Edits to a nanobody against an actinomycete multi-ubiquitin domain

A strand glutamine, able both to donate and to accept hydrogen bonds, shared the modelled binding site with hydrophobic strand residues and basic loop residues. The target was a multi-ubiquitin domain-containing protein from Actinomycetes, possibly a single domain of it, and the binder was a 125-residue nanobody. All structures and changes in binding came from computation, not from measurement.

Target sequence: MPMADAAPKTVTITVDREPVSGVPRHTTPNEILRLAGISPASHYLVKITGRHQESFEGRGEEPITVHEHEKFVSLSTGPTPTS

Starting nanobody: EVQLVESGGGVVQPGGSLRLSCAASGFTFRYATMYWYRQAAGIERELIAYINGKGGTDYVDSVKGRFTISRDNSENTMYLQMNSLRAEDTGLYYCARKGVELDDDGEPLRKYIHWGQGTLVTVSS

Here is the predicted structure of the unmutated complex.
Amino acid sequence: MPMADAAPKTVTITVDREPVSGVPRHTTPNEILRLAGISPASHYLVKITGRHQESFEGRGEEPITVHEHEKFVSLSTGPTPTS
Amino acid sequence: EVQLVESGGGVVQPGGSLRLSCAASGFTFRYATMYWYRQAAGIERELIAYINGKGGTDYVDSVKGRFTISRDNSENTMYLQMNSLRAEDTGLYYCARKGVELDDDGEPLRKYIHWGQGTLVTVSS
């Protein structure tokens, strides 16, 4: 049901190759992780643009703008067991 | 391109000390969580310690109290101070960081660990 004065604009992106819909265009990396069901306490977001990887490690609350079909990967910040 | 270069390994007697360095380039070092792994002959690499971009650290139980990880963001360098060394500490020591391997279309293929070439630590009498 549309609101008379405003509705937030949202996009669909991918995180770890899975679609995540309803993502506000103006958001943070940590909010993207939460929407993807991934804890920002243990993970950070990496944005993939062509061959570039932009790491948001340590920048999880930085405001960013996201666009339809953008690609992201989550990486863990905690201990990584061998293999 | 990411480069990690370990140094400072050598031969030391039990109870001795060594300080390892990991010189890093090709990424924004100050935000990156950096890892030390080691590999004894015939076994898989094992994580021993890590340090996040805020300076928080953690260690596996076998090195707690003996090893200290630190970083100098102005020099893009991570360190591992190893005290009270034991024969079981012998091995190749690697610094590492996490990344993502991409296919030709820019799709994530797999999560990836970028390794240095390693520096050898031998604890022997």
């Amino acid at each position: 049901m549309p609101m008379a004065d405003a509705a937030p604009k949202t996009v669909t992106i991918t995180v770890d190759r899975e679609p995540v819909s309803g993502v506000p265009r103006h958001t943070t990396p940590n909010e993207i992780l939460r929407l993807a069901g991934i804890s920002p306490a243990s993970h950070y977001l990496v944005k993939i643009t062509g061959r570039h990887q932009e790491s948001f490690e340590g920048r999880g609350e930085e405001p960013i703008t996201v666009h339809e079909h953008e690609k992201f990967v989550s990486l863990s910040t905690g201990p990584t067991p061998t293999s | 391109e990411v480069q990690l270069v370990e140094s400072g390994g050598g031969v030391v007697q039990p109870g001795g000390s060594l300080r390892l360095s990991c010189a890093a380039s090709g990424f924004t070092f100050r935000y990156a969580t950096m890892y030390w792994y080691r590999q004894a002959a015939g076994i898989e690499r094992e994580l021993i310690a890590y340090i996040n971009g805020k300076g928080g650290t953690d260690y596996v139980d076998s090195v707690k109290g003996r090893f200290t990880i630190s970083r100098d963001n102005s020099e893009n360098t991570m360190y591992l101070q190893m005290n009270s060394l034991r024969a079981e500490d012998t091995g190749l020591y690697y610094c590492a960081r996490k990344g993502v391997e991409l296919d030709d279309d820019g799709e994530p293929l797999r999560k990836y660990i970028h390794w240095g070439q390693g520096t050898l630590v031998t604890v022997s009498s």

Residues were numbered sequentially along each chain, without an antibody numbering scheme. At the start, the binder's CDR3 hydrogen-bonded to that glutamine, Q53, and covered target I48, V73 and L75. CDR1 met target E57 and R59, while CDR2 and the framework lay against the target's C-terminal tail. Each mutant was made from the template, the best design so far, and compared with it.

The first mutant, L102R, replaced a CDR3 leucine that rested against target I48 and R51. Predicted affinity was lower, and the mutant could not be placed reliably on the target. An arginine here probably traded a hydrophobic contact for a positive charge beside R51.

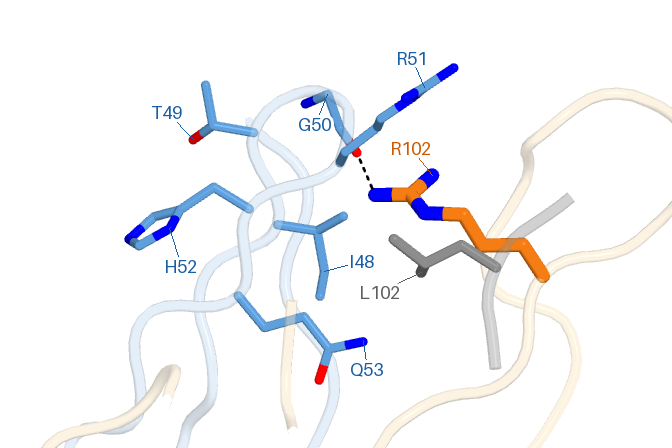
L102R near target I48 and R51, with the old side chain in gray, the new one in orange and target residues in blue. Dashes in these pictures mark polar contacts in a single prediction; the text goes by what most predictions agree on, which may be fewer bonds.

Y35S removed a CDR1 tyrosine that hydrogen-bonded to the backbone of target G78. Predicted binding was about the same, and the template was kept. The serine only grazed target P79, which suggested that the tyrosine's bond had contributed little.

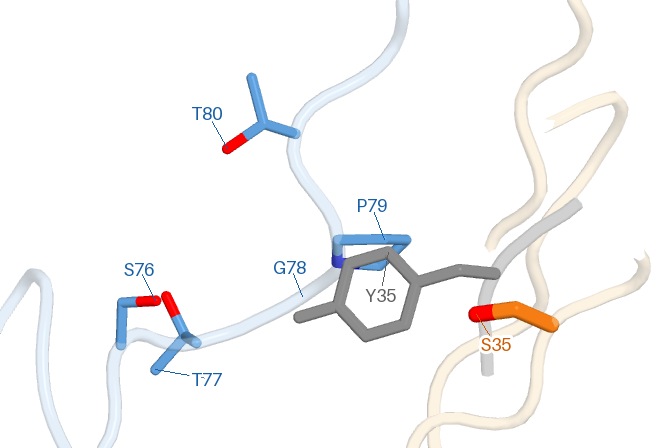
Y35S beside target G78 and P79.

R97F/K98P/G99N changed consecutive CDR3 residues. R97 had no steady partner, K98 hydrogen-bonded to target S76 and T80, and G99 lightly touched target Q53 and L75. The mutant was predicted to bind more tightly and became the template. N99 hydrogen-bonded to target Q53, which F97 brushed, and P98 made light contact with target Y44, Q53 and L75. The binder also shifted: its T33 lost its bonds to target E57, its T28 bonded to target H52, and its Y31 moved from target R59 to H52 and Q53. Proline may have reshaped the base of the loop, but no single edit could be credited.

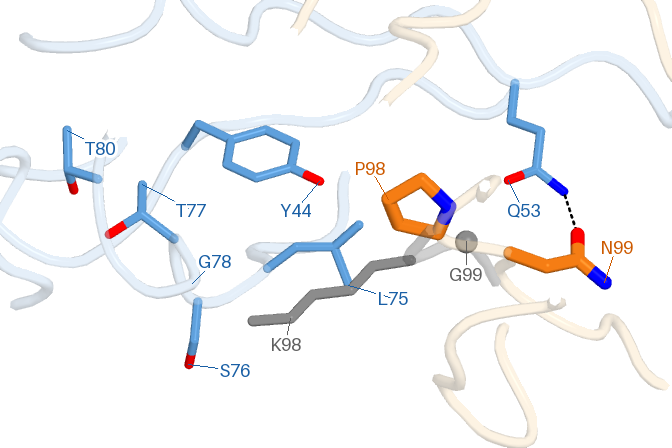
K98P and G99N with target Y44, Q53, L75, S76 and T80.

In Y35W/D58Y/D103S, the old tyrosine now hydrogen-bonded to target E57, D58 of CDR2 lay against target P81, and D103 of CDR3 formed a salt bridge with target R17. Predicted affinity hardly moved, and the edits were not retained. W35 kept the bond to target E57, Y58 had no lasting contact, and the S103 backbone bonded to target R51. Binder G106 lost its bond to target K71, so gains and losses may have cancelled.

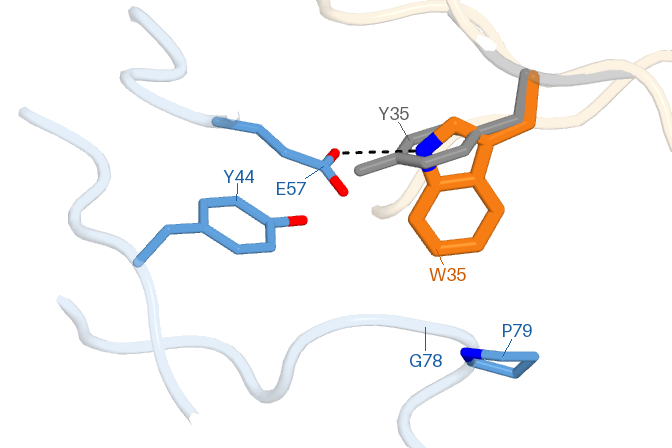
Y35W with target Y44, E57, G78 and P79.

K54E reversed the charge of a CDR2 lysine that lay against the similarly charged target R59. The edit was predicted to weaken binding greatly, and no dependable pose emerged. The contacts did not explain this, since a glutamate might have been expected to pair with the arginine.

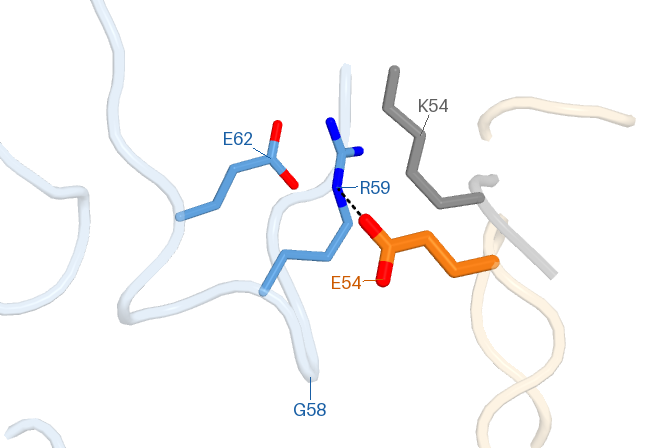
K54E near target G58, R59 and E62.

T28M/V100L/L102W enlarged three side chains. T28 of CDR1 hydrogen-bonded to target H52, V100 of CDR3 sat against target I48, V73 and L75, and L102 touched target I48 and R51. Predicted affinity was far lower, with no reliable placement. Methionine lacked the threonine's hydroxyl, and the larger CDR3 residues may have crowded the strands, but these effects could not be separated.

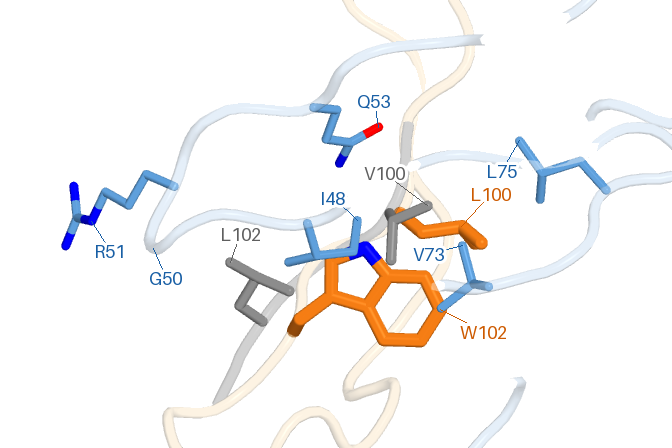
V100L and L102W with target I48, R51, V73 and L75.

Y50F/N52D/Y59F fell within CDR2, where Y50 leaned on target E57, N52 bonded to the E57 backbone and touched target R59, and Y59 had no regular partner. This mutant was predicted to bind much more weakly, and its pose was uncertain. Aspartate lacks the hydrogen-bond donor of asparagine, which was one possible cause alongside the missing tyrosine hydroxyls.

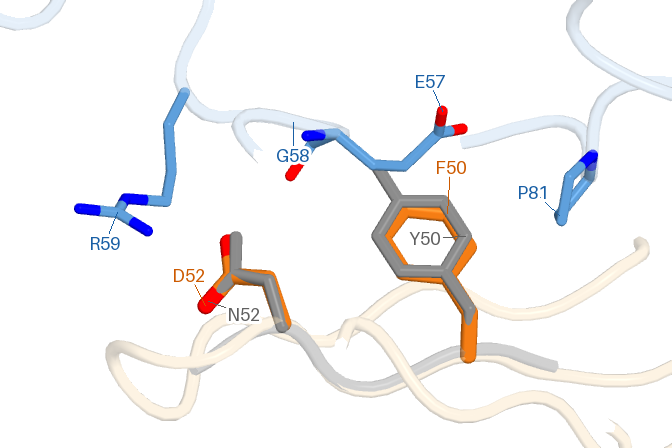
Y50F and N52D, laid onto the template's pose, with target E57, G58, R59 and P81.

Y35W/N52A/P108D altered binder Y35 and N52, both bonded to target E57, and a CDR3 proline that lay on target R17 and V73 and bonded to R17 through its backbone. Predicted affinity fell sharply, and no convincing complex was obtained. Because Y35W had been tolerated in another combination, the likelier causes were the lost N52 amide or a charge placed against hydrophobic target V73.

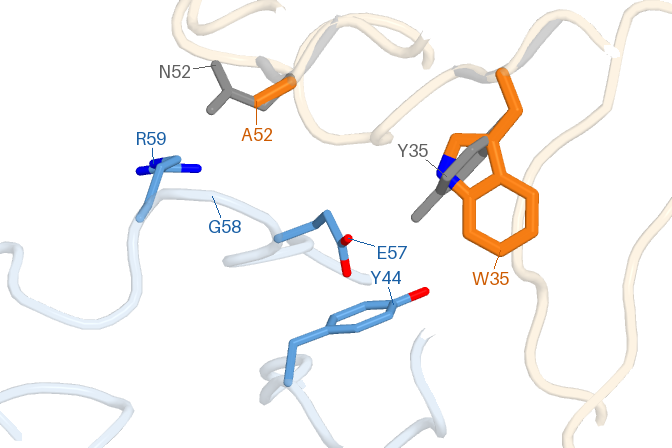
Y35W and N52A, superimposed on the template's pose, with target Y44, E57 and R59.

Y31I/D58S/D103N replaced a CDR1 tyrosine that lay along target H52, Q53 and E54 and paired backbones with S55, together with the aspartates facing target P81 and R17. Binding was predicted to be far weaker, and the pose was unresolved. Binder positions 58 and 103 had accepted other residues, so loss of the aromatic ring was a plausible, though unisolated, cause.

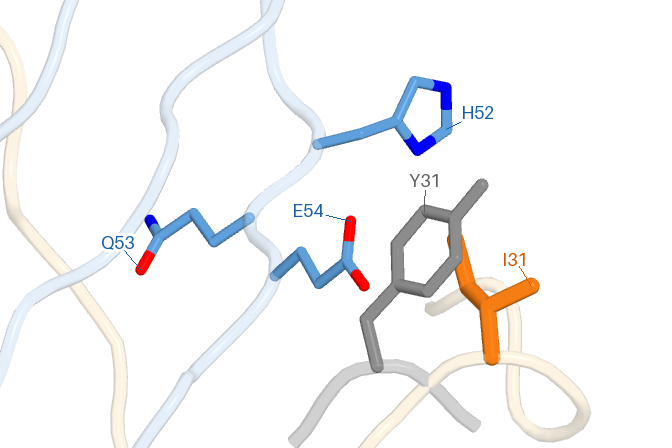
Y31I beside target H52, Q53 and E54.

T28Y/L102Y/K111Y introduced three tyrosines. T28 had bonded to target H52 and L102 had met target I48 and R51, while K111 of CDR3 formed a salt bridge with target D16, bonded to the S74 backbone and touched L75. The edits were predicted to weaken binding severely. No trustworthy pose was found; bulky rings and the loss of the charge pair could each have contributed.

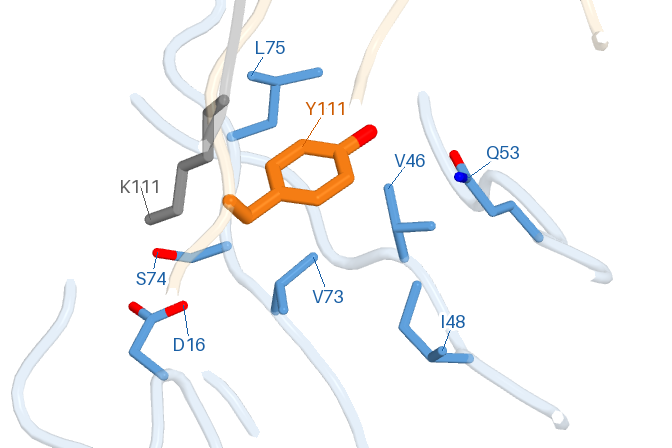
K111Y with target D16, V73, S74 and L75.

D58G/L102Y/E107W changed the aspartate on target P81, the leucine on target I48 and R51, and a CDR3 glutamate that touched target R17 and formed a salt bridge with K71. Predicted affinity was much lower, and the binder's position was unclear. Removing an acid from between basic partners probably hurt, although the other edits may have done so too.

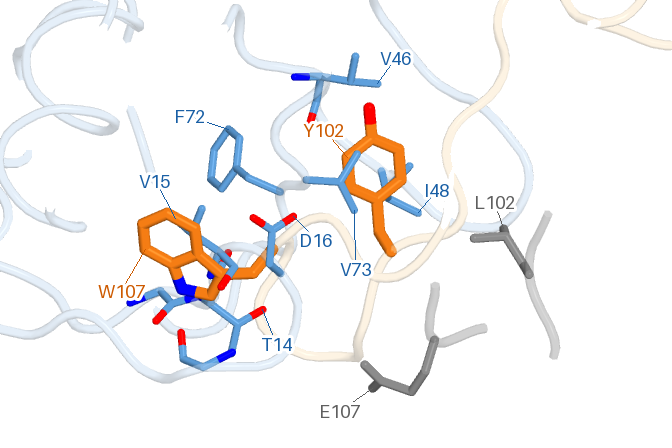
L102Y and E107W, overlaid on the template's pose, with target D16, V46, I48 and V73.

V100N replaced the valine that sat on target I48, V73 and L75 and bonded through its backbone to target Q53. This edit alone was predicted to weaken binding greatly, leaving no reliable pose. Asparagine is close to valine in size, so the likely problem was a polar amide on a hydrophobic surface that could not replace its hydrogen bonds to water.

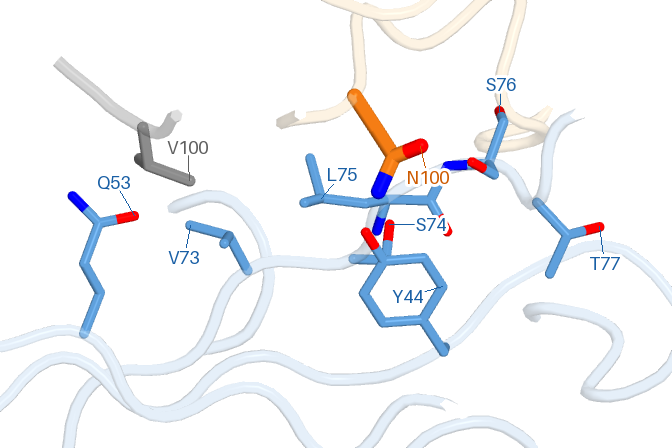
V100N, laid onto the template's pose, with target Y44, Q53, V73 and L75.

T28Q/T33H/Y35W lay in CDR1, where T28 bonded to target H52, T33 bonded to target S55 and touched E57, and Y35 bonded to target E57. The mutant was predicted to bind far more weakly. In a shifted pose, H33 bonded to target E57 and the T77 backbone, but Q28 and W35 only skimmed the target, and binder Y31 lost its hold on target Q53 and S55. The new bonds apparently did not make up for those displaced.

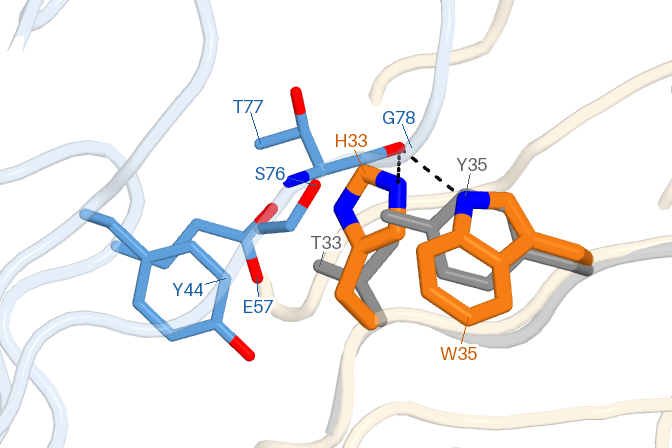
T33H and Y35W with target Y44, E57 and T77, the template laid onto the mutant's pose.

T33H was then made alone, at the threonine contacting target S55 and E57. Predicted affinity again dropped steeply. The histidine lay against target E57 without bonding to S55, and binder Y35 lost its bond to E57. The ring was probably too large for this spot, and it could have accounted for the preceding result.

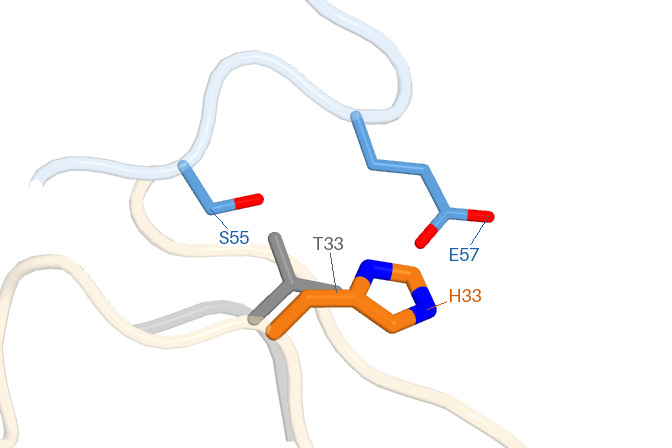
T33H beside target S55 and E57.

N99G removed the CDR3 asparagine bonded to target Q53, restoring the original glycine. Predicted affinity was far higher, and this mutant became the template. G99 made only slight contact with target Q53 and L75, but the pose shifted. Binder E1 gained a salt bridge and backbone pairing with target R51, binder V2 settled against target Q53, and binder Y31 left target H52, Q53 and S55. With F97 and P98 in place, glycine's small size or backbone freedom may have allowed a fit worth more than the lost bond.

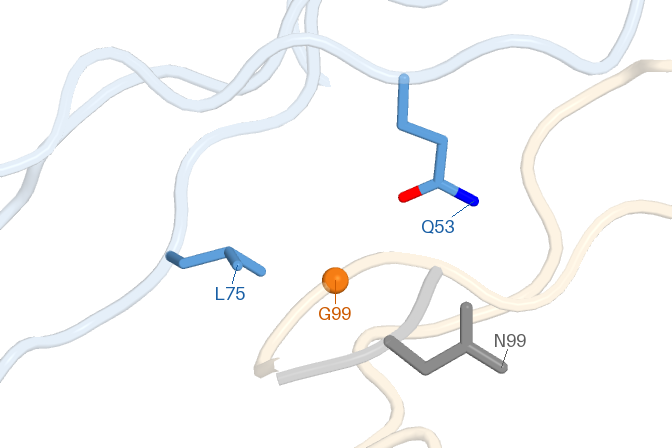
N99G with target Q53 and L75.

P108Y replaced the proline resting on target R17 and V73. It was predicted to weaken binding. The tyrosine kept those contacts and the backbone bond to R17, and also reached target D16, but binder V100 lost target V46 and binder G106 lost its bond to target K71. Proline's compact, rigid ring may have helped to position the surrounding loop.

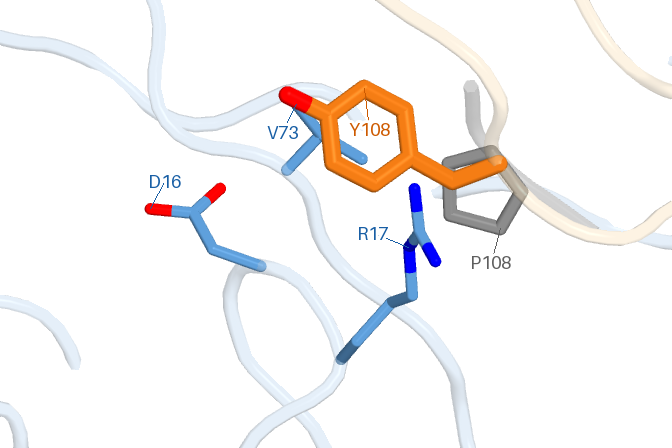
P108Y with target D16, R17 and V73.

T28R/L102R/D104N changed a threonine now bonded to target H52 and the Q53 backbone, the leucine on target I48 and R51, and a CDR3 aspartate just touching R51. Much weaker binding was predicted, without a settled pose. Every edit made the binder more positive near target R51 and H52, so repulsion was a reasonable explanation.

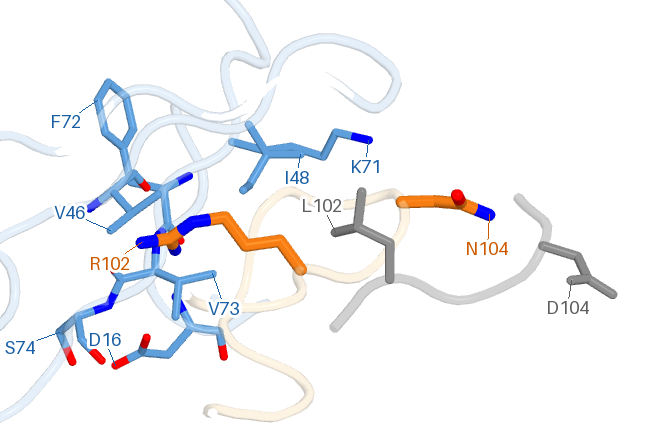
L102R and D104N, superimposed on the template's pose, with target D16, I48, K71 and V73.

L102R was repeated alone on this template, where the leucine still met target I48 and R51. Predicted affinity was far lower. The arginine lost contact with target I48 and sat close to the positive charge of R51, while the backbones of binder D103 and G106 lost their bonds to target R51 and K71, respectively. This supported the inference drawn from the first mutant.

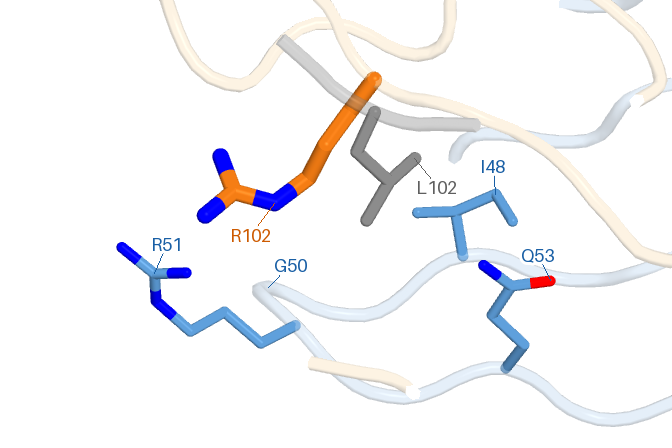
L102R with target I48, G50, R51 and Q53.

Y50T shortened a CDR2 tyrosine that had no persistent target contact in this pose. Predicted affinity was essentially unchanged, and the template stood. The threonine touched target P81, apparently too peripheral a contact to matter.

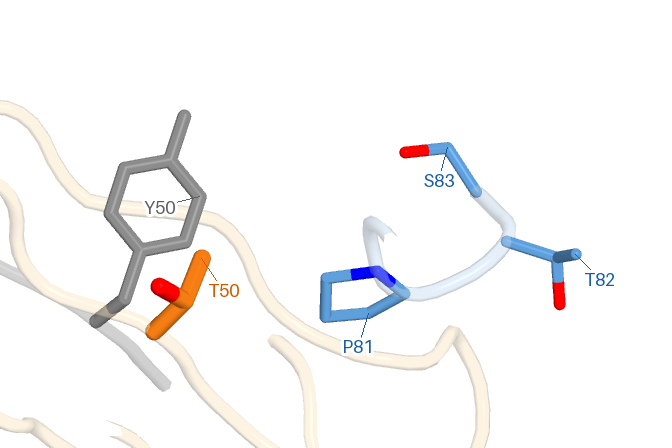
Y50T near target P81, T82 and S83.

The best design was therefore the N99G mutant, which differed from the starting nanobody only by R97F/K98P. It was predicted to bind far more tightly than the start, and its interface was modelled with confidence. The two edits were never separated, and since neither residue made a substantial target contact, they probably acted through loop shape and pose.

Final sequence: EVQLVESGGGVVQPGGSLRLSCAASGFTFRYATMYWYRQAAGIERELIAYINGKGGTDYVDSVKGRFTISRDNSENTMYLQMNSLRAEDTGLYYCAFPGVELDDDGEPLRKYIHWGQGTLVTVSS

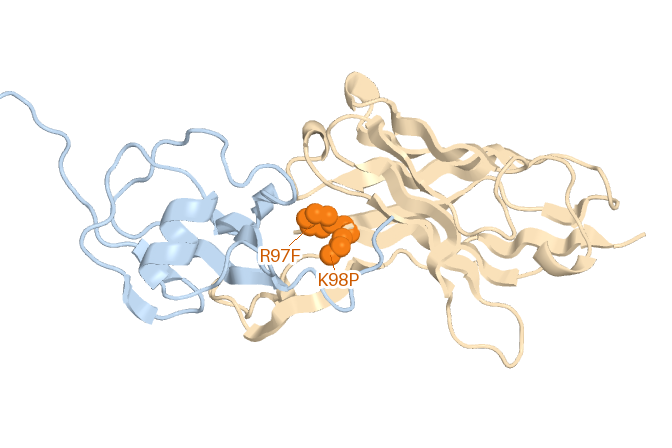
The final complex, with the target in pale blue, the binder in pale orange and the R97F/K98P side chains as orange spheres.

Overall, the predictions favored a CDR3 that covered the target's hydrophobic strand surface with compact nonpolar side chains: V100 on target V46, I48 and V73, L102 on target I48 and R51, and P108 on target R17 and V73. They favored F97 and P98, followed by glycine, at the base of that loop. Around this core, binder E1 and E107 paired with target R51 and K71, respectively, and binder K111 lay on target L75. Target Q53 was held by binder V2 and F27 and the backbones of G26, T28 and V100, while the small, polar T28 also bonded to target H52. These outer contacts were not tested by single edits.

The predictions disfavored a polar amide at binder position 100, arginine at 102, tyrosine at 108, histidine at 33, asparagine at 99 and, for unexplained reasons, glutamate at 54. Positions 35 and 50 each tolerated a small hydroxyl residue on the template tested. An added contact did not by itself raise predicted affinity; the predictions favored side chains that preserved the hydrophobic fit and the backbone hydrogen bonds around it.